Side-chain swaps in a nanobody against an Mth938-like protein

The target is an Mth938-like domain-containing protein from Gammaproteobacteria. Its site spans helices and neighboring loops, with charged side chains bordering a small hydrophobic patch.

Target sequence: MDLTLHKPDDTYFVRSFGPEGITVTNTVYPYSLVLSGEKLVSDWPVRSVDALDESHLEPILALEPEIVVLGTGAEHVFPEPKLLMRFYERGIGLETMTTPAACRTFNVLLSEKRNVVAALIQD

Starting binder, a 125-residue nanobody: QVQLVESGGGVVQTGDSLMLSCTVSGHTFNISRAGWFRQTPRKQREFVAAIRTILGTEIYGNSVKGRFTVSRDNAKNMVYLRMNSLKPEDTAVYFCAVLLFGQGGGNEEENYKYWGQGTQVTVSS

Computed backbone of the complex, before any changes:
Amino acid sequence: MDLTLHKPDDTYFVRSFGPEGITVTNTVYPYSLVLSGEKLVSDWPVRSVDALDESHLEPILALEPEIVVLGTGAEHVFPEPKLLMRFYERGIGLETMTTPAACRTFNVLLSEKRNVVAALIQD
Amino acid sequence: QVQLVESGGGVVQTGDSLMLSCTVSGHTFNISRAGWFRQTPRKQREFVAAIRTILGTEIYGNSVKGRFTVSRDNAKNMVYLRMNSLKPEDTAVYFCAVLLFGQGGGNEEENYKYWGQGTQVTVSS
């Protein structure tokens, strides 16, 4: 699916997603990733929410987000409450949804100039 | 609800080294950066150095890069500034400050939420 949003130059955004993966700006990524408008972490080794643990949150937190959009894969899966607490205690907003929905939501929040980080799980 | 207390200031000679300490207490979980600013006699606060709490990445202002080192001790909730090769132009009140998650932006003083009282460093020629 092509997400036709107009972005300022030099900003990471989700251009499209499909069976081949997620296209960020001009590059297709077949595996899970973490991104903001300014930085991309393409070696995020999470394949499912069930495998998500506290060490996996470091790449997300290092981007110093206001809000995190967590894409849980093809289906919406709720993370363990202890992981939700890691965001809450830091004053970070967390929205969980399917990965396709997270791609769309990230682009919207980015276009609104929010300090958003997307954590996008793909299997 | 974060309190910051600086120590280690004083009068030193050009070329000397000095280490400042900052005790960080209170609700510290939402701190994303901890660091140092200085206010010269000209009244502008200048960014000196900061350290990110997640990965420990060090950030330096151009005027101190290569001479100053920022570090932290998480067990003691301390942030340090080691200042080497001090110059008269380093004379200032040095402040410890913290930036919270979600504040965004760069290392401008308006982005830092909590501040210490400051400690004077005077470098004689």

None of these binders has been made or assayed; all structures and outcomes are computed. Residues are numbered sequentially along each chain, not by an antibody scheme.

At the start, target Glu64 forms salt bridges with binder Arg33 in CDR1 and Arg52 in CDR2, and a hydrogen bond with binder Ser32. The binder's CDR3 sets Phe101 against target Leu61, Glu64, Arg90 and Ile92. Binder Ile54 and Leu55 lie on the target helix bearing Glu58, Leu61 and Ala62.

The first mutant carries N30R and G104R, which are predicted to enhance engagement with the target. Binder Asn30 rests on target Arg90, whereas Arg30 only grazes it and Glu89. In CDR3, Gly104 scarcely reaches target Asn115, but Arg104 forms a salt bridge with target Glu66, despite the like charge of Arg114 nearby. The backbone of binder Phe29 also gains a hydrogen bond to target Arg90. The new charge pair may explain the gain, though neither swap is isolated. Both are kept.

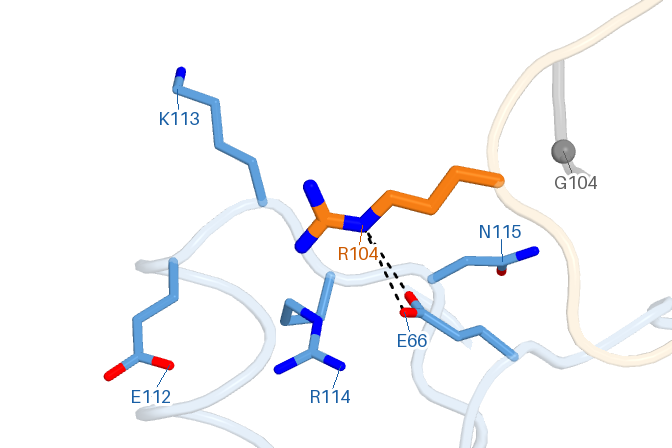
G104R near target Glu66, Arg114 and Asn115, with the old side chain gray, the new one orange and target residues blue. Only one of the repeated predictions is pictured each time, with dashes for its possible hydrogen bonds; the description keeps to bonds found in a majority of the models.

F101D with G102Y is expected to lower affinity sharply. Binder Phe101 had covered target Leu61, Arg90 and Ile92, and Gly102 had shared a backbone hydrogen bond with target Pro65. The mutant has no reliable pose and is dropped. A carboxylate on a hydrophobic patch and a ring where two backbones meet could each be responsible.

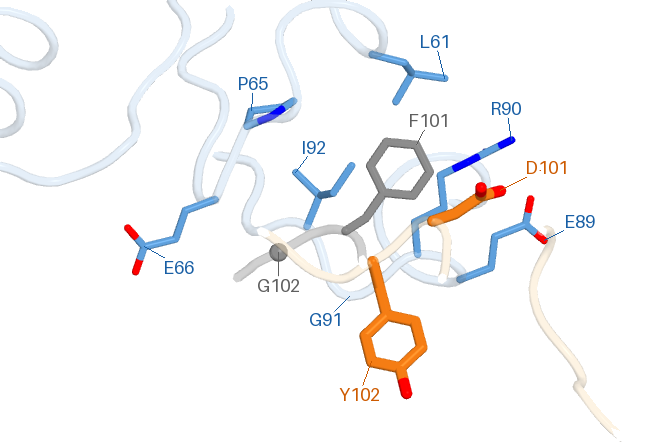
F101D and G102Y laid onto the earlier pose, near target Leu61, Pro65, Arg90 and Ile92.

The next swaps are I54V and G102F, and the predicted hold is much looser. Binder Ile54 had touched target Glu58, Leu61 and Ala62, but the mutant cannot be placed with confidence. Valine removes just one carbon, so crowding by the new ring beside target Pro65 seems the likelier cause.

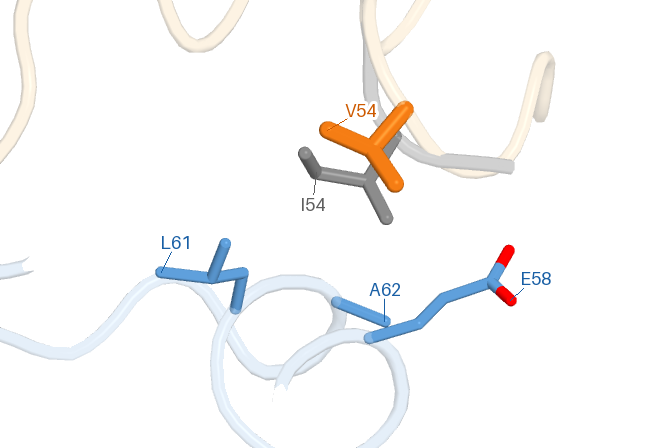
I54V laid onto the earlier pose, beside target Glu58, Leu61 and Ala62.

Relative to the best design so far, F101L with G102R strongly disfavors the modelled complex. No dependable pose emerges. Leucine keeps binder position 101 hydrophobic, which casts suspicion on the loss of Gly102, although the missing aromatic ring may also matter.

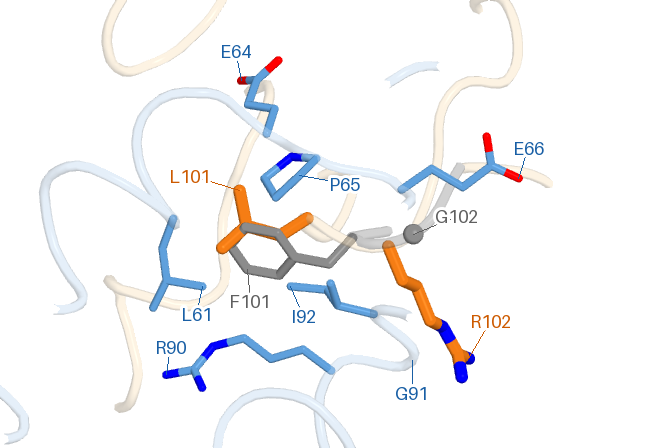
F101L and G102R near target Leu61, Pro65, Arg90 and Ile92.

F101Y alone is predicted to leave binding about as tight. Tyrosine retains the ring's contacts with target Leu61, Arg90 and Ile92 and adds Glu64, while binder Leu55 loses target Glu58. The hydroxyl brings no clear benefit, and phenylalanine stays.

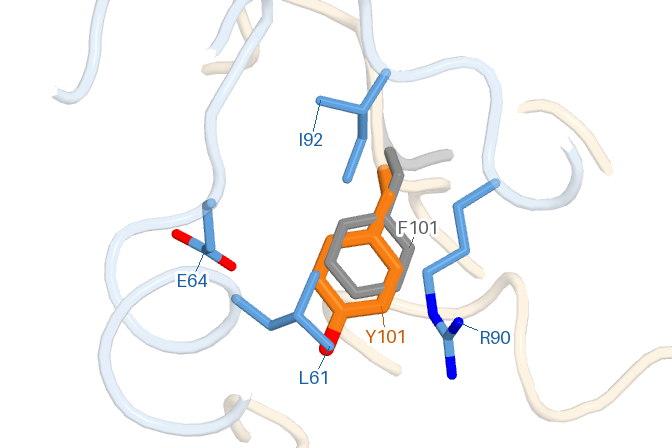
F101Y among target Leu61, Glu64, Arg90 and Ile92.

If the binder takes on L99K, its predicted engagement improves. Neither residue at this CDR3 position touches the target steadily, so the effect appears indirect, perhaps through loop shape or attraction to the site's acidic residues. Binder Gly102 and Arg104 gain hydrogen bonds to the backbones of target Glu64 and Arg114, respectively, while some contacts lapse, including that of binder Phe101 with target Leu61. L99K is carried forward.

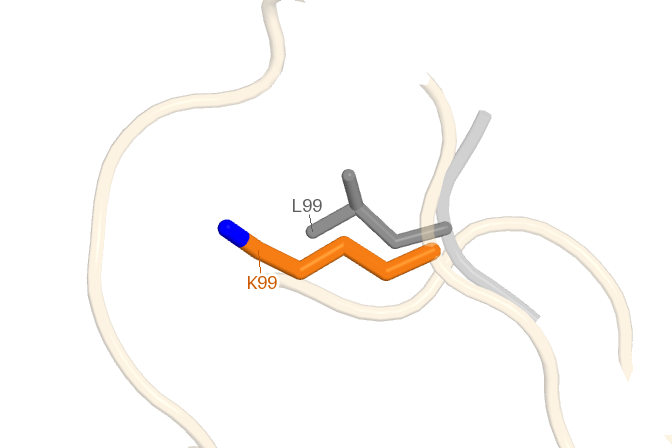
L99K, with no target residue close enough to be drawn.

R30Q with I54L is expected to lower affinity greatly. Binder Gln30 still lies against target Arg90, and Leu54 touches target Glu58 as well as Leu61 and Ala62. Binder Lys99 even gains a salt bridge to target Glu64, although Leu55 loses target Ala62. These contacts do not explain so large a loss.

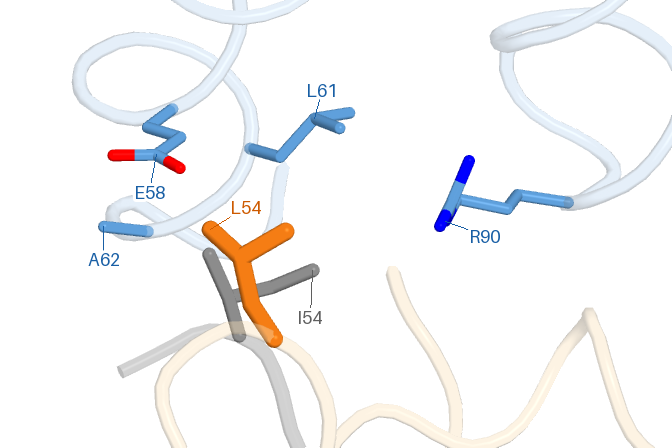
I54L beside target Glu58, Leu61, Ala62 and Arg90.

With L55I and G102F, the computed hold is far looser. Binder Leu55 had rested on target Ala62, and Gly102 had bonded to the backbones of target Glu64 and Pro65. The mutant finds no convincing pose, plausibly because a phenyl ring prevents that close approach.

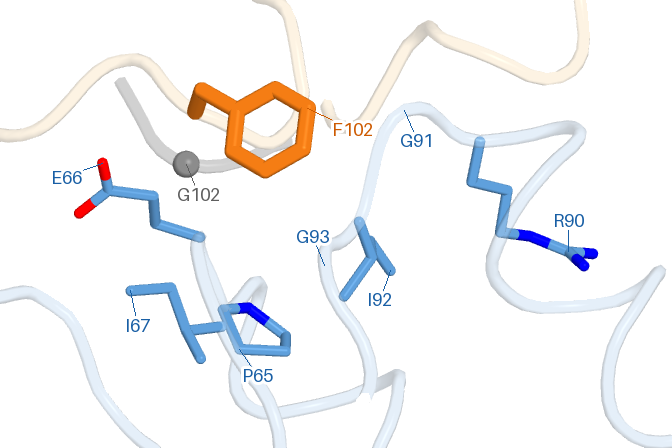
G102F laid onto the earlier pose, near target Pro65, Glu66, Gly91 and Ile92.

Against the best design so far, F29L with A34M is predicted to favor complex formation. In CDR1, Leu29 touches target Glu89 just as phenylalanine did, and position 34 makes no lasting target contact before or after. The contacts leave the gain unexplained; better packing within the nanobody is one possibility. Both swaps are kept.

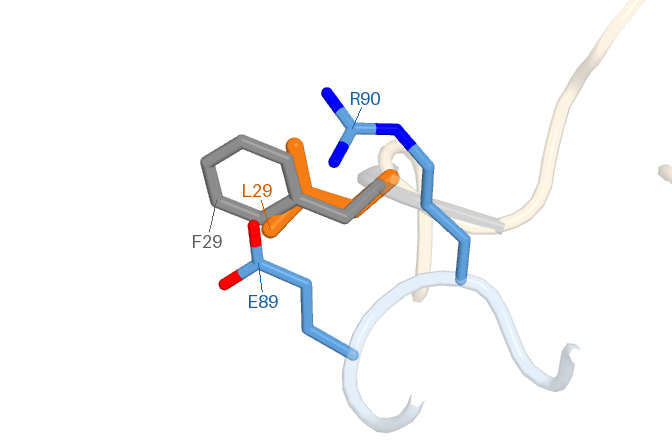
F29L beside target Glu89 and Arg90.

R52K with F101Y probably leaves the modelled binding less tight. Binder Lys52 preserves the salt bridge to target Glu64, and Tyr101 adds target Leu61, while binder Leu55 loses target Ala62. Lysine offers fewer hydrogen-bonding options than arginine, but the tyrosine could equally account for the decline.

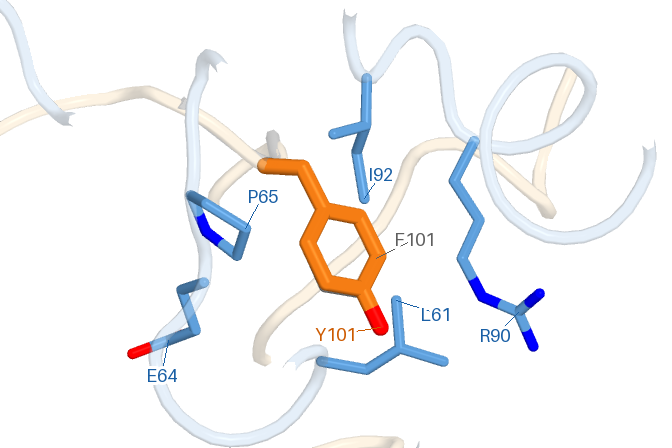
F101Y near target Leu61, Glu64, Pro65, Arg90 and Ile92.

If the binder takes on L29I and G102Y, its engagement is predicted to be severely impaired. Binder Leu29 had touched target Glu89, and the Gly102 backbone had bonded to target Glu64, Pro65 and Asn115. No trustworthy pose remains, as with the other bulky replacements of this glycine.

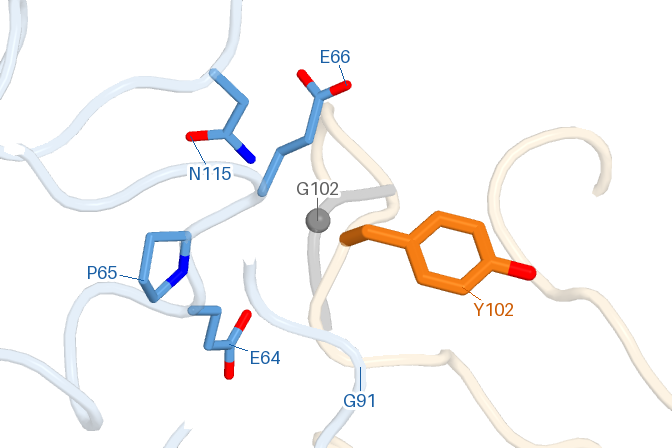
G102Y laid onto the earlier pose, near target Glu64, Pro65 and Asn115.

E58T with F101Y in the binder is expected to lower affinity. The binder's own Glu58, in CDR2, has no stable target contact, and neither does threonine there. Tyr101 again adds target Leu61, and binder Ser32 gains a hydrogen bond to target Glu64, so the contacts offer no evident reason for the loss.

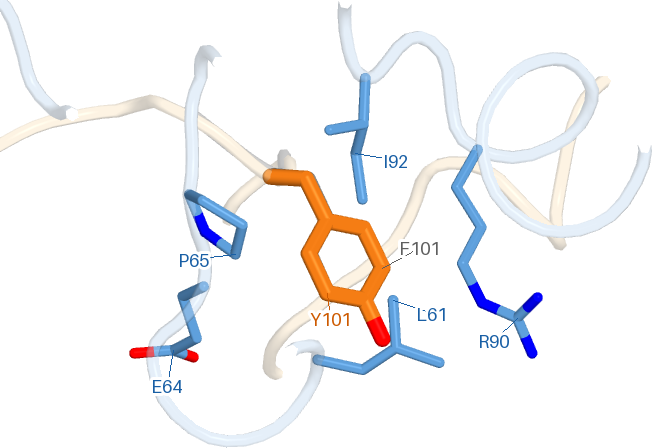
F101Y with target Leu61, Glu64, Arg90 and Ile92 around it.

For I54V with L55N, the predicted hold is neither clearly tighter nor looser. Binder Val54 keeps target Leu61 and trades Ala62 for Glu58. Binder Asn55 hydrogen-bonds to target Glu58, where leucine had leaned on it and Ala62. New polar contacts, including a salt bridge from binder Lys99 to target Glu64, may offset the lost hydrophobic surface. Neither swap is adopted.

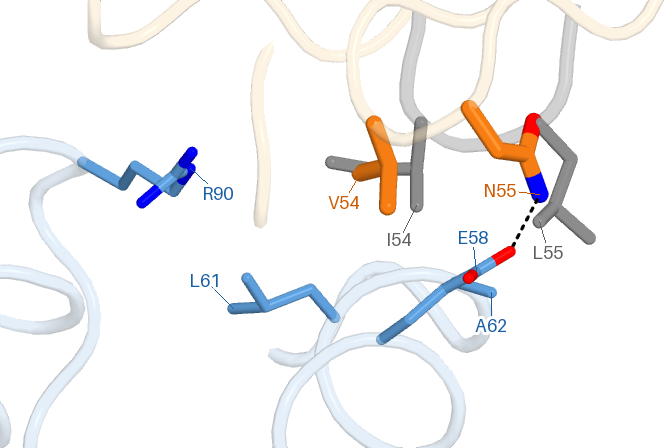
I54V and L55N beside target Glu58, Leu61 and Ala62.

F101Y alone, now in a binder carrying Leu29, Met34 and Lys99, is predicted to leave binding less tight. The ring keeps its partners and adds target Leu61, while binder Leu55 loses target Ala62. The hydroxyl may shift the binder in a way the earlier background tolerated. This swap could therefore explain the losses when it accompanies R52K or E58T.

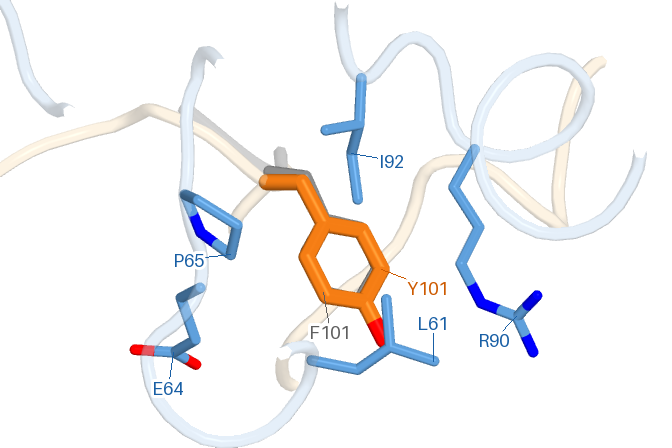
F101Y facing target Leu61, Glu64, Pro65, Arg90 and Ile92.

If the binder takes on S32G and R33Y, its computed engagement falls steeply. Both original residues had touched target Glu64, Arg33 through a salt bridge, and the mutant has no well-defined pose. Tyrosine cannot supply the charge, and glycine may loosen CDR1.

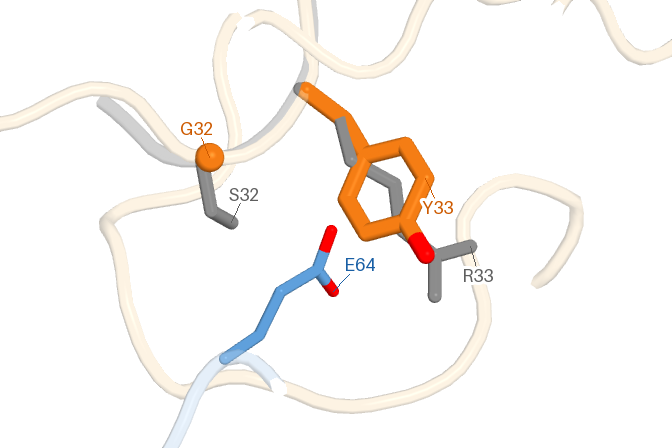
S32G and R33Y laid onto the earlier pose, beside target Glu64.

R30K with F101M is expected to reduce affinity. Binder Lys30 maintains contact with target Arg90. Met101 keeps target Glu64 and Ile92 but loses Arg90, suggesting that a flat ring suits this surface better than a flexible chain, though the lysine may contribute.

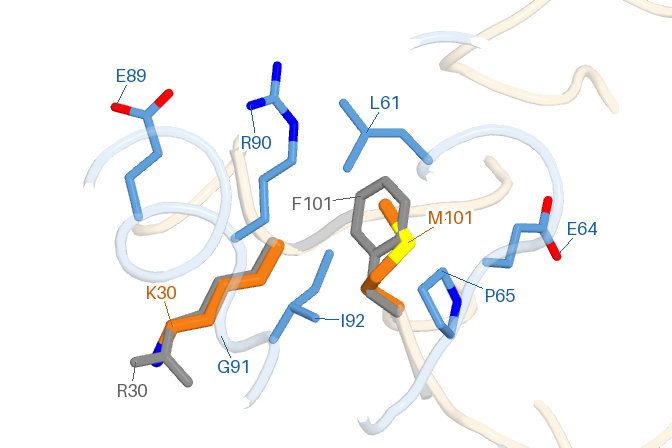
R30K and F101M near target Glu64, Glu89, Arg90 and Ile92.

With S32Y and L55M, the predicted hold is much looser. Binder Ser32 had sat against target Glu64, and Leu55 against target Glu58 and Ala62. The mutant cannot be reliably positioned, perhaps because tyrosine crowds the salt bridges around Glu64.

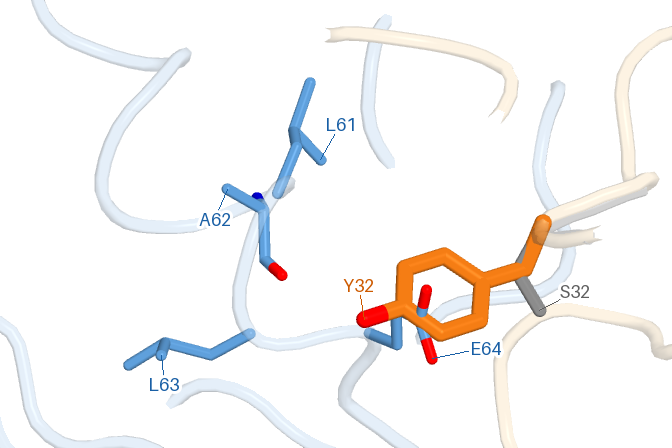
S32Y laid onto the earlier pose, near target Leu61, Ala62, Leu63 and Glu64.

Relative to the best design so far, I54K with R104P strongly disfavors the modelled complex, and no credible pose results. Lysine puts a charge where binder Ile54 had met nonpolar target Leu61 and Ala62. Proline constrains CDR3 and removes the arginine that now hydrogen-bonds to the backbone of target Lys113. Either could be costly.

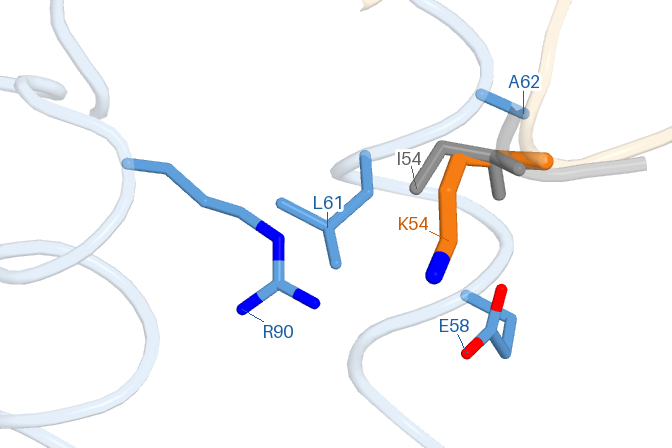
I54K beside target Glu58, Leu61, Ala62 and Arg90.

The best design overall carries F29L, N30R, A34M, L99K and G104R. It is predicted to bind far better than the start, with a confidently modelled interface.

Final sequence: QVQLVESGGGVVQTGDSLMLSCTVSGHTLRISRMGWFRQTPRKQREFVAAIRTILGTEIYGNSVKGRFTVSRDNAKNMVYLRMNSLKPEDTAVYFCAVKLFGQRGGNEEENYKYWGQGTQVTVSS

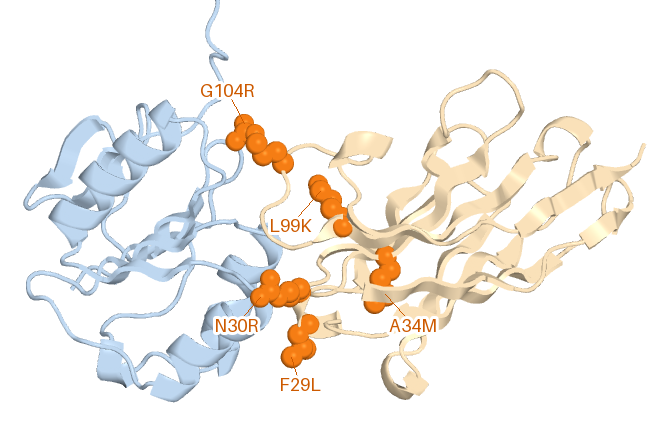
The final complex, with the target pale blue, the binder pale orange and side chains that differ from the start as orange spheres.

The predictions favor a binder that surrounds target Glu64 with positive charge, from Arg33 and Arg52, beside a small residue at position 32. They favor phenylalanine at binder position 101 against target Arg90 and Ile92, and glycine at 102, whose backbone bonds to the target loop at Glu64 and Pro65. Binder Ile54 and Leu55 suit the target helix, although valine with asparagine does about as well. Binder Leu29 and Arg30 meet target Glu89 and Arg90, and Arg104 reaches the loop at target Lys113, each supported only as part of a pair of swaps. Binder Lys99 helps without a steady contact.

The predictions argue against bulk at binder position 102 and tyrosine at 101. Less certainly, they disfavor charge at 54 or 101, aromatic rings at 32 or 33, and proline at 104. Added contacts alone are no sign of tighter predicted binding.